A minibinder for a bacterial 5'-nucleotidase

The target is a bacterial 5'-nucleotidase, or possibly one domain of it.

Target sequence: MPYPIEEKLVVGISSNALFDLRTEDEIFKNEGLEEYRKYQVDNKAIVLEKGVGFPFIKRFLNINKIYSKEQPVEVVLLSRNSPETGVRIFNSIREYDLDITRAAFMSGGSAVNYIPAFNISLFLAMHEDDVKA

Starting binder sequence: NRRRRRLLRLLKELLDDLADNMDNEDQREAMSSLAAVYYLLLRRDEDDDDDDFVVVYFEDEDDFQEFADRMMEAAERMFRRMQRRRRRRRQ

A model of the two together, with the target as the first chain:
């Protein structure tokens, strides 16, 4: 393989940039974690709406379809969700046929340590709080 | 560093190959996305030596669209420059 995995171009994206999570974020902000969990569990089969970063990520992943043997790029999702609430995110990735197989559910943590750990070269985020503390 | 130089070399080779073999809109869009990433990584090395990654923030849909437009313009300039260099080398 001409492109070893450690030499891939890796782009990271937050889940609220990949998908439109404004409704879900308002529930968390206004009603708290327990109501947010209930909403996400109740709606886990409903595909999330596309976020502002979705078209860029979709186009970027098409590079791997053009270079199907080399697979020179990768997208990693970093989410402040817990693994429990992240099921809907993975269901939505699957339904949109996005080639995103690595993710971190940080359970409210900061992306700052995950970015270097995943060898991410460029990270797309909606807000500084998604990356820093 | 060595990882960064290898990554930039990989990106340049992919862009050169796409420029030579571009046949449709999907390939042009893929090349534009790749060129935008290449431009961002080049610019970062000139401004900040402490981190090996770039973060881009979007506060709303208007901010993201402005960023995307600027990146597409930069990618098109880089694409035209790369095609001009390849034609001269092949002549």
């Amino acid at each position: 393989m001409p492109y070893p995995i450690e030499e891939k171009l890796v782009v990271g994206i937050s889940s609220n940039a990949l998908f439109d999570l404004r409704t879900e974020d308002e529930i968390f902000k206004n009603e708290g974690l327990e109501e947010y969990r209930k909403y996400q569990v109740d709606n886990k089969a409903i595909v999330l709406e596309k976020g502002v970063g979705f078209p860029f990520i979709k186009r970027f992943l098409n590079i791997n379809k053009i270079y199907s043997k080399e697979q020179p790029v990768e997208v990693v999702l970093l989410s402040r969700n817990s693994p429990e609430t992240g099921v809907r995110i993975f269901n939505s990735i699957r339904e949109y046929d996005l080639d995103i197989t690595r993710a971190a559910f940080m359970s409210g943590g900061s992306a700052v340590n995950y970015i270097p750990a995943f060898n991410i070269s460029l990270f797309l985020a909606m807000h500084e709080d998604d990356v820093k503390a | 560093n060595r990882r960064r130089r290898r990554l930039l070399r990989l990106l340049k080779e992919l862009l050169d190959d796409l420029a030579d073999n571009m046949d449709n809109e999907d390939q042009r869009e893929a090349m534009s996305s790749l060129a935008a990433v290449y431009y961002l990584l080049l610019r970062r090395d000139e401004d900040d030596d402490d981190d090996d990654f770039v973060v881009v923030y979007f506060e709303d849909e208007d901010d993201f669209q402005e960023f995307a437009d600027r990146m597409m313009e930069a990618a098109e300039r880089m694409f035209r420059r790369m095609q001009r260099r390849r034609r001269r080398r092949r002549q």

All structures and effects on binding described here are computed by a model, and none is measured in the laboratory.

Trial 1 combines the binder edits R3N and F53M. Arg3, in the first helix, hydrogen-bonds to the backbone of target Asn119, while Phe53, in a loop, rests against target Ile115 and Ser121. The variant is far less likely to bind, by the model, and the starting design remains the parent, the best design so far. The model cannot place the variant reliably, so lost reach at position 3 and a lost ring at position 53 are only candidate explanations.

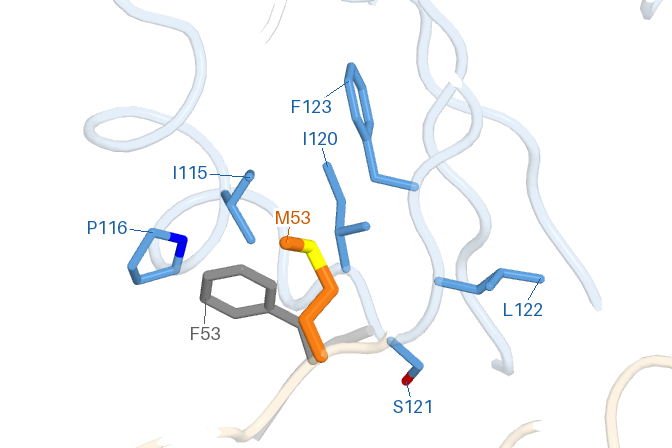
F53M near target Ile115, Pro116 and Ser121, with the old side chain in gray, the new one in orange and target residues in blue. Throughout, dashed lines are the polar contacts of just the one model drawn; a bond that most other predictions lack is treated as absent in the text.

Trial 2 makes R3Q and L10Y in the first helix, where Arg3 meets target Asn119 and Leu10 touches target Tyr3. The score is about the same, and neither edit is kept. Gln3 still hydrogen-bonds to Asn119, and Tyr10 lies against target Ile5 and Pro72, apparently exchanging one contact surface for another of similar worth.

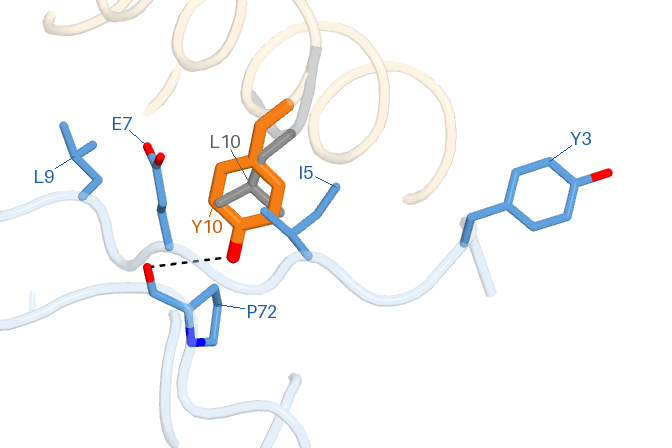
L10Y with target Tyr3, Ile5 and Pro72.

Trial 3 tests E29D in the second helix, where Glu29 lies alongside target Arg59. Predicted binding is essentially unchanged, so the parent stays. Asp29 still reaches Arg59 and keeps the negative charge, suggesting that side-chain length matters little here.

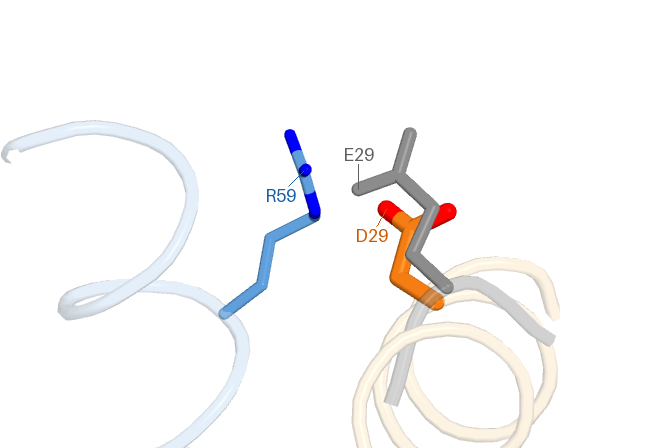
E29D beside target Arg59.

Trial 4 pairs D52Y with Y57H. Loop residue Asp52 only grazes target Ser121, while Tyr57, on the binder's strand, covers target Ala125, His127, Glu128 and Val131. The result is a much poorer predicted binder and is discarded. No dependable placement emerges, so there are no new contacts to explain the loss or assign it to either edit.

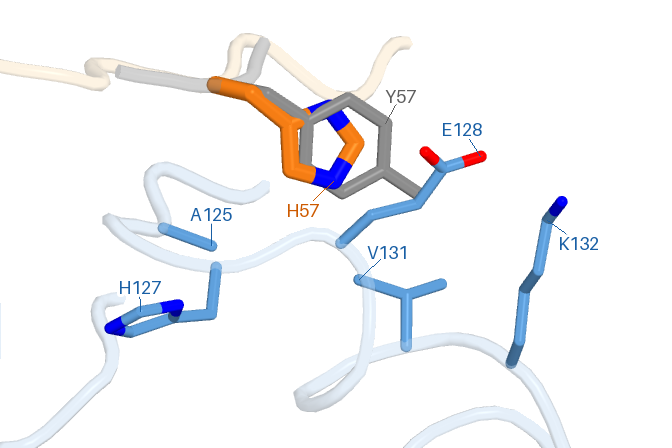
Y57H near target Ala125, His127, Glu128 and Val131.

In trial 5, R6I replaces a first-helix arginine that forms a salt bridge with target Glu7. By the model, the variant is about as likely to bind as the parent, which is retained. Ile6 leans against Glu7, and binder Phe53 picks up target Pro116. The salt bridge seems dispensable, perhaps because water competes for such charges.

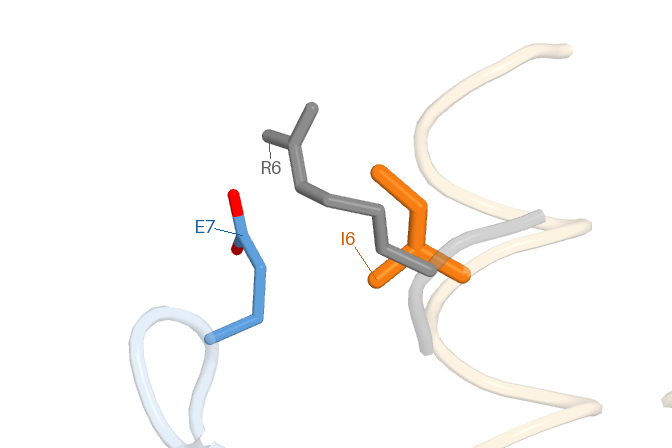
R6I beside target Glu7.

Trial 6 introduces A68F in the third helix, where Ala68 has no consistent contact with the target. The variant is superior by the score and becomes the parent. Phe68 reaches Phe56 and Arg59 on a target helix, and binder Phe58 gains contacts with target Ala17, Val52 and Ala125. The ring probably fills space that alanine leaves empty, burying nonpolar surface against another aromatic side chain.

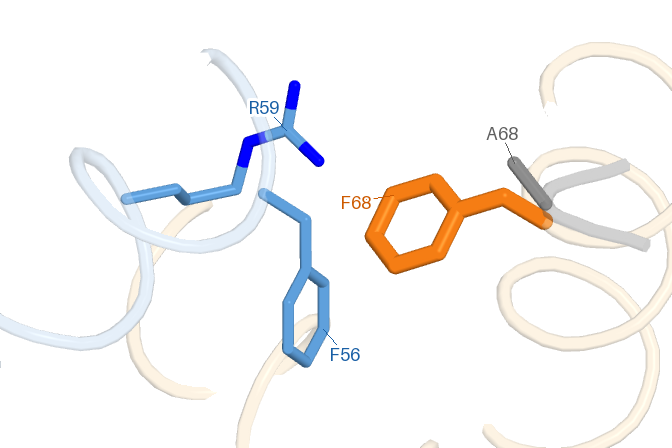
A68F with target Phe56 and Arg59.

Trial 7 makes F58N and E59M. Phe58, on the binder's strand, touches target Ala17, Val52, Leu124, Ala125 and Met126 and shares a backbone hydrogen bond with Ala125; Glu59, in the following loop, just brushes Met126. This design is far inferior by the score and is dropped. Asn58 has only a backbone hydrogen bond, now to Met126, and Met59 skims Ala125 and Met126. Removing a ring from a nonpolar patch is a plausible cause, though Met59 may also contribute.

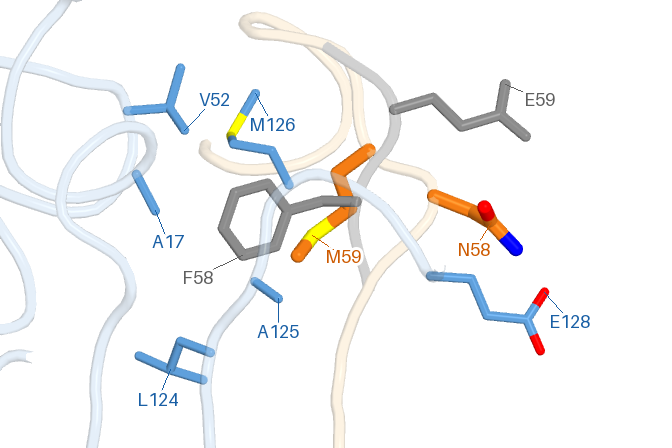
F58N and E59M near target Val52, Leu124, Ala125 and Met126.

Trial 8 tries F53Y, adding a hydroxyl to the loop ring that sits against target Ile115 and Ser121. The variant is a comparable predicted binder, and the parent is unchanged. Tyr53 keeps the same partners, so the shared ring presumably does the work.

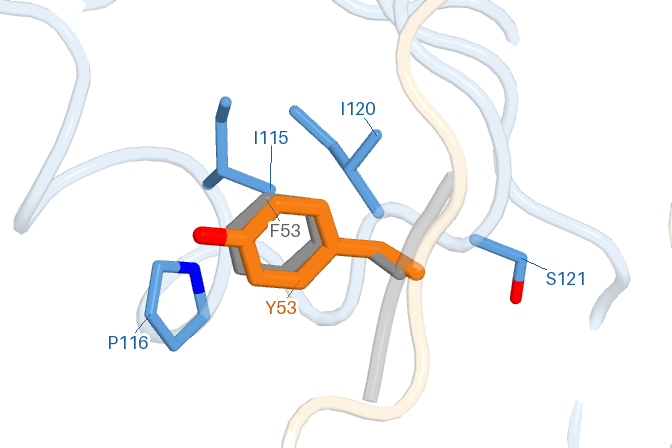
F53Y with target Ile115, Pro116 and Ser121.

Trial 9 joins L14M and S33T. Leu14, in the first helix, contacts target Tyr67 and Pro72, and Ser33, in the second, contacts target Arg59. The model finds this design more likely to bind, and both edits pass into the parent. Met14 keeps only Pro72 and binder Leu18 loses target Ile66, but Thr33 now meets target Phe56, Phe60 and Ile63. Threonine's extra methyl group may suit that hydrophobic helix face, although the trial does not separate the edits.

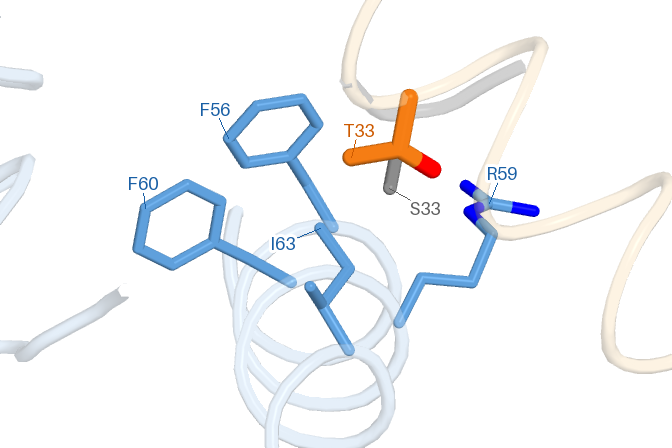
S33T among target Phe56, Arg59, Phe60 and Ile63.

Trial 10 tests L18Y and L41N. Leu18, in the first helix, lies against target Tyr67, and Leu41, in the second, against target Ser121. The score marks the pair as far inferior, and neither is retained. Tyr18 still touches Tyr67, but binder Asp17 loses its hydrogen bond to that residue, and Asn41 hardly reaches Ser121. The larger ring may disturb the fit around Tyr67, or asparagine may be too polar to replace leucine.

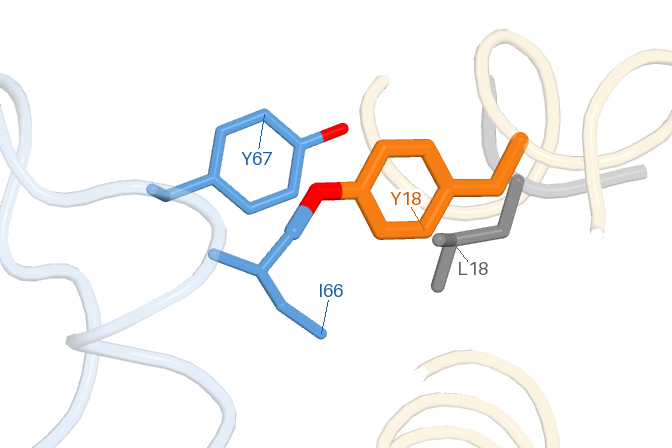
L18Y beside target Ile66 and Tyr67.

Trial 11 combines R3Q and E59M, altering the arginine bonded to target Asn119 and the glutamate at the fringe of target Met126. The variant is a far poorer predicted binder, so the parent stands. Gln3 and Met59 make only glancing contact with those partners, while binder Thr33 loses target Ile63 and binder Val55 loses target Phe123. Since R3Q is tolerated in trial 2 and E59M also features in the large loss of trial 7, suspicion falls on Met59, though it is not tested alone.

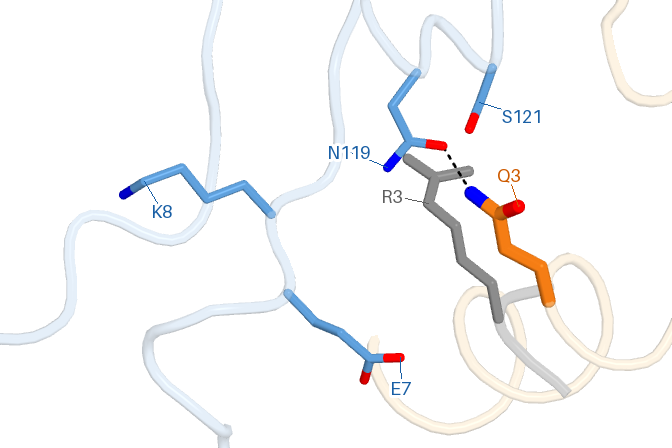
R3Q near target Glu7, Lys8 and Asn119.

Trial 12 repeats F53Y on the current parent, whose Phe53 touches target Ile115, Pro116 and Ser121. The score is again about level, and the edit is not kept. Tyr53 holds Ile115 and Ser121 but not Pro116, which suggests that the proline contact is minor.

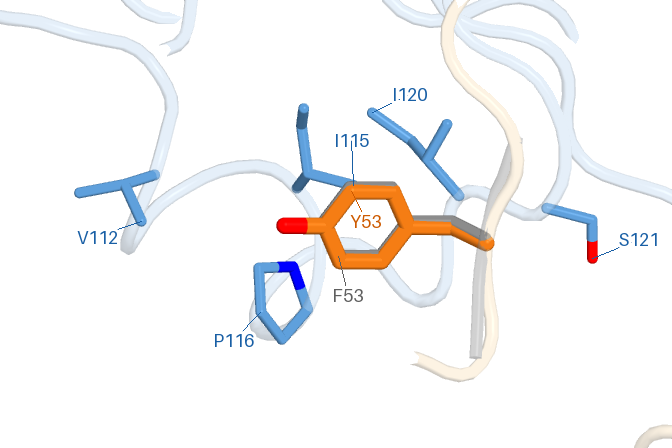
F53Y with target Val112, Ile115, Pro116 and Ser121.

Trial 13 makes F53D and E59Q, changing that same ring and the glutamate that grazes target Met126. By the model, the design is less likely to bind, and it is set aside. Asp53 retains only target Ile115, while Gln59 remains marginal to Met126. A small charged group is probably a poor substitute for a ring on this largely nonpolar surface, but Gln59 could share the responsibility.

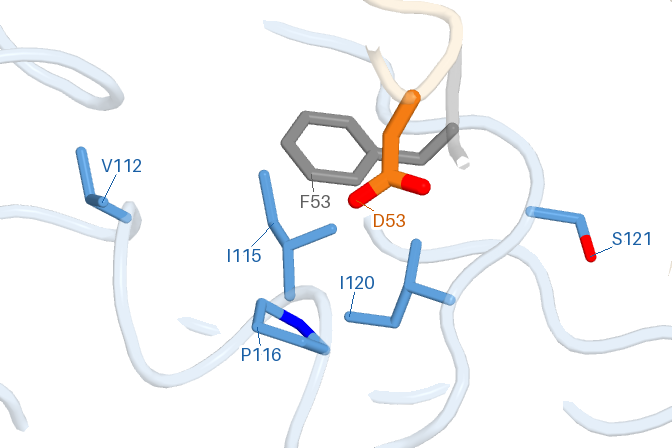
F53D near target Ile115, Pro116 and Ser121.

In trial 14, E61D shortens a third-helix residue that rests on target Val52. The variant is neither superior nor inferior by the score, and the parent stays. Asp61 scarcely reaches Val52, implying that this contact contributes little.

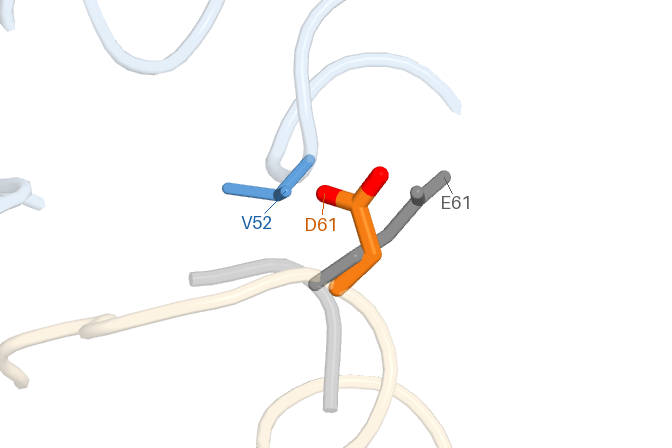
E61D beside target Val52.

Trial 15 pairs A36I with Y57E. Ala36, in the second helix, has no lasting target contact, while Tyr57 spans target Ala125, His127, Glu128 and Val131. The design is a better predicted binder and becomes the parent. Ile36 lightly touches target Phe56, Glu57 only skims Ala125 and His127, and binder Thr33 loses target Ile63. However, binder Phe58 gains a backbone hydrogen bond to His127, and binder Glu59 now lies against that histidine. The gain may come from closer pairing at the end of the strand, though neither edit can be credited alone.

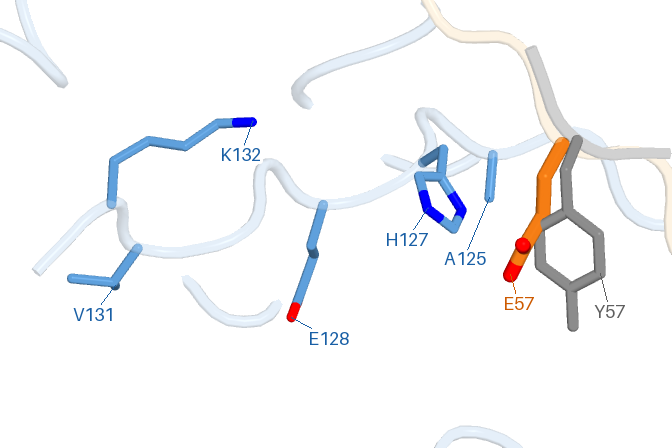
Y57E near target Ala125, His127, Glu128 and Val131.

Trial 16 makes Q27I and V56W. Gln27, in the second helix, contacts target Ile66; Val56, on the strand, touches target Leu124 and forms backbone hydrogen bonds with target Phe123 and Ala125. The model rates the variant about as likely to bind as the parent, and it is not adopted. Ile27 keeps Ile66, and Trp56 preserves valine's interactions while adding target Phe56. Contacts shift elsewhere too: binder Glu13 gains target Tyr3, for example, while binder Val55 loses target Phe123. The gains and losses may simply cancel.

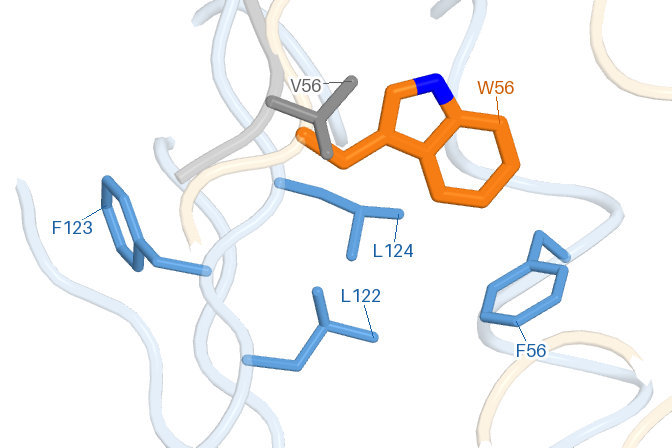
V56W with target Phe56, Leu122, Phe123 and Leu124.

The best design overall is that of trial 15, carrying L14M, S33T, A36I, Y57E and A68F. It is a far better predicted binder than the starting design, and the model is confident of its interface.

Final binder sequence: NRRRRRLLRLLKEMLDDLADNMDNEDQREAMSTLAIVYYLLLRRDEDDDDDDFVVVEFEDEDDFQEFFDRMMEAAERMFRRMQRRRRRRRQ

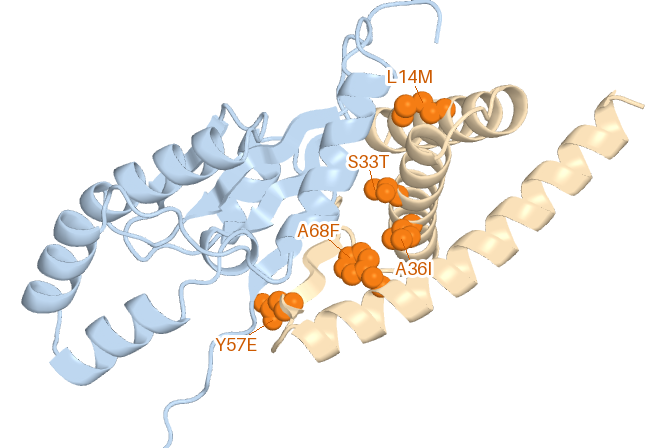
The whole final complex, with the target in pale blue, the binder in pale orange and side chains that differ from the start as orange spheres.

The predictions favor a binder that pairs a strand with the target's and covers the neighboring hydrophobic surface. Binder Val54, Val56 and Phe58 supply backbone hydrogen bonds along the target from Ser121 to His127. Binder Thr33, Leu34, Val37 and Phe68 cover target Phe56, Phe60 and Ile63, and the clearest single gain is an aromatic ring at position 68. Threonine at 33 with methionine at 14 is favored as a pair, as is isoleucine at 36 with glutamate at 57.

The predictions also favor keeping phenylalanine or tyrosine at binder position 53, phenylalanine at 58, leucine at 18 and 41, and glutamate at 59, although the losses behind this advice all involve paired edits. Small polar replacements at 41, 53 and 58 are best avoided, along with tyrosine at 18, methionine at 59, and the combinations R3N with F53M and D52Y with Y57H. Binder positions 6, 29 and 61 accept the substitutions tried with little predicted effect.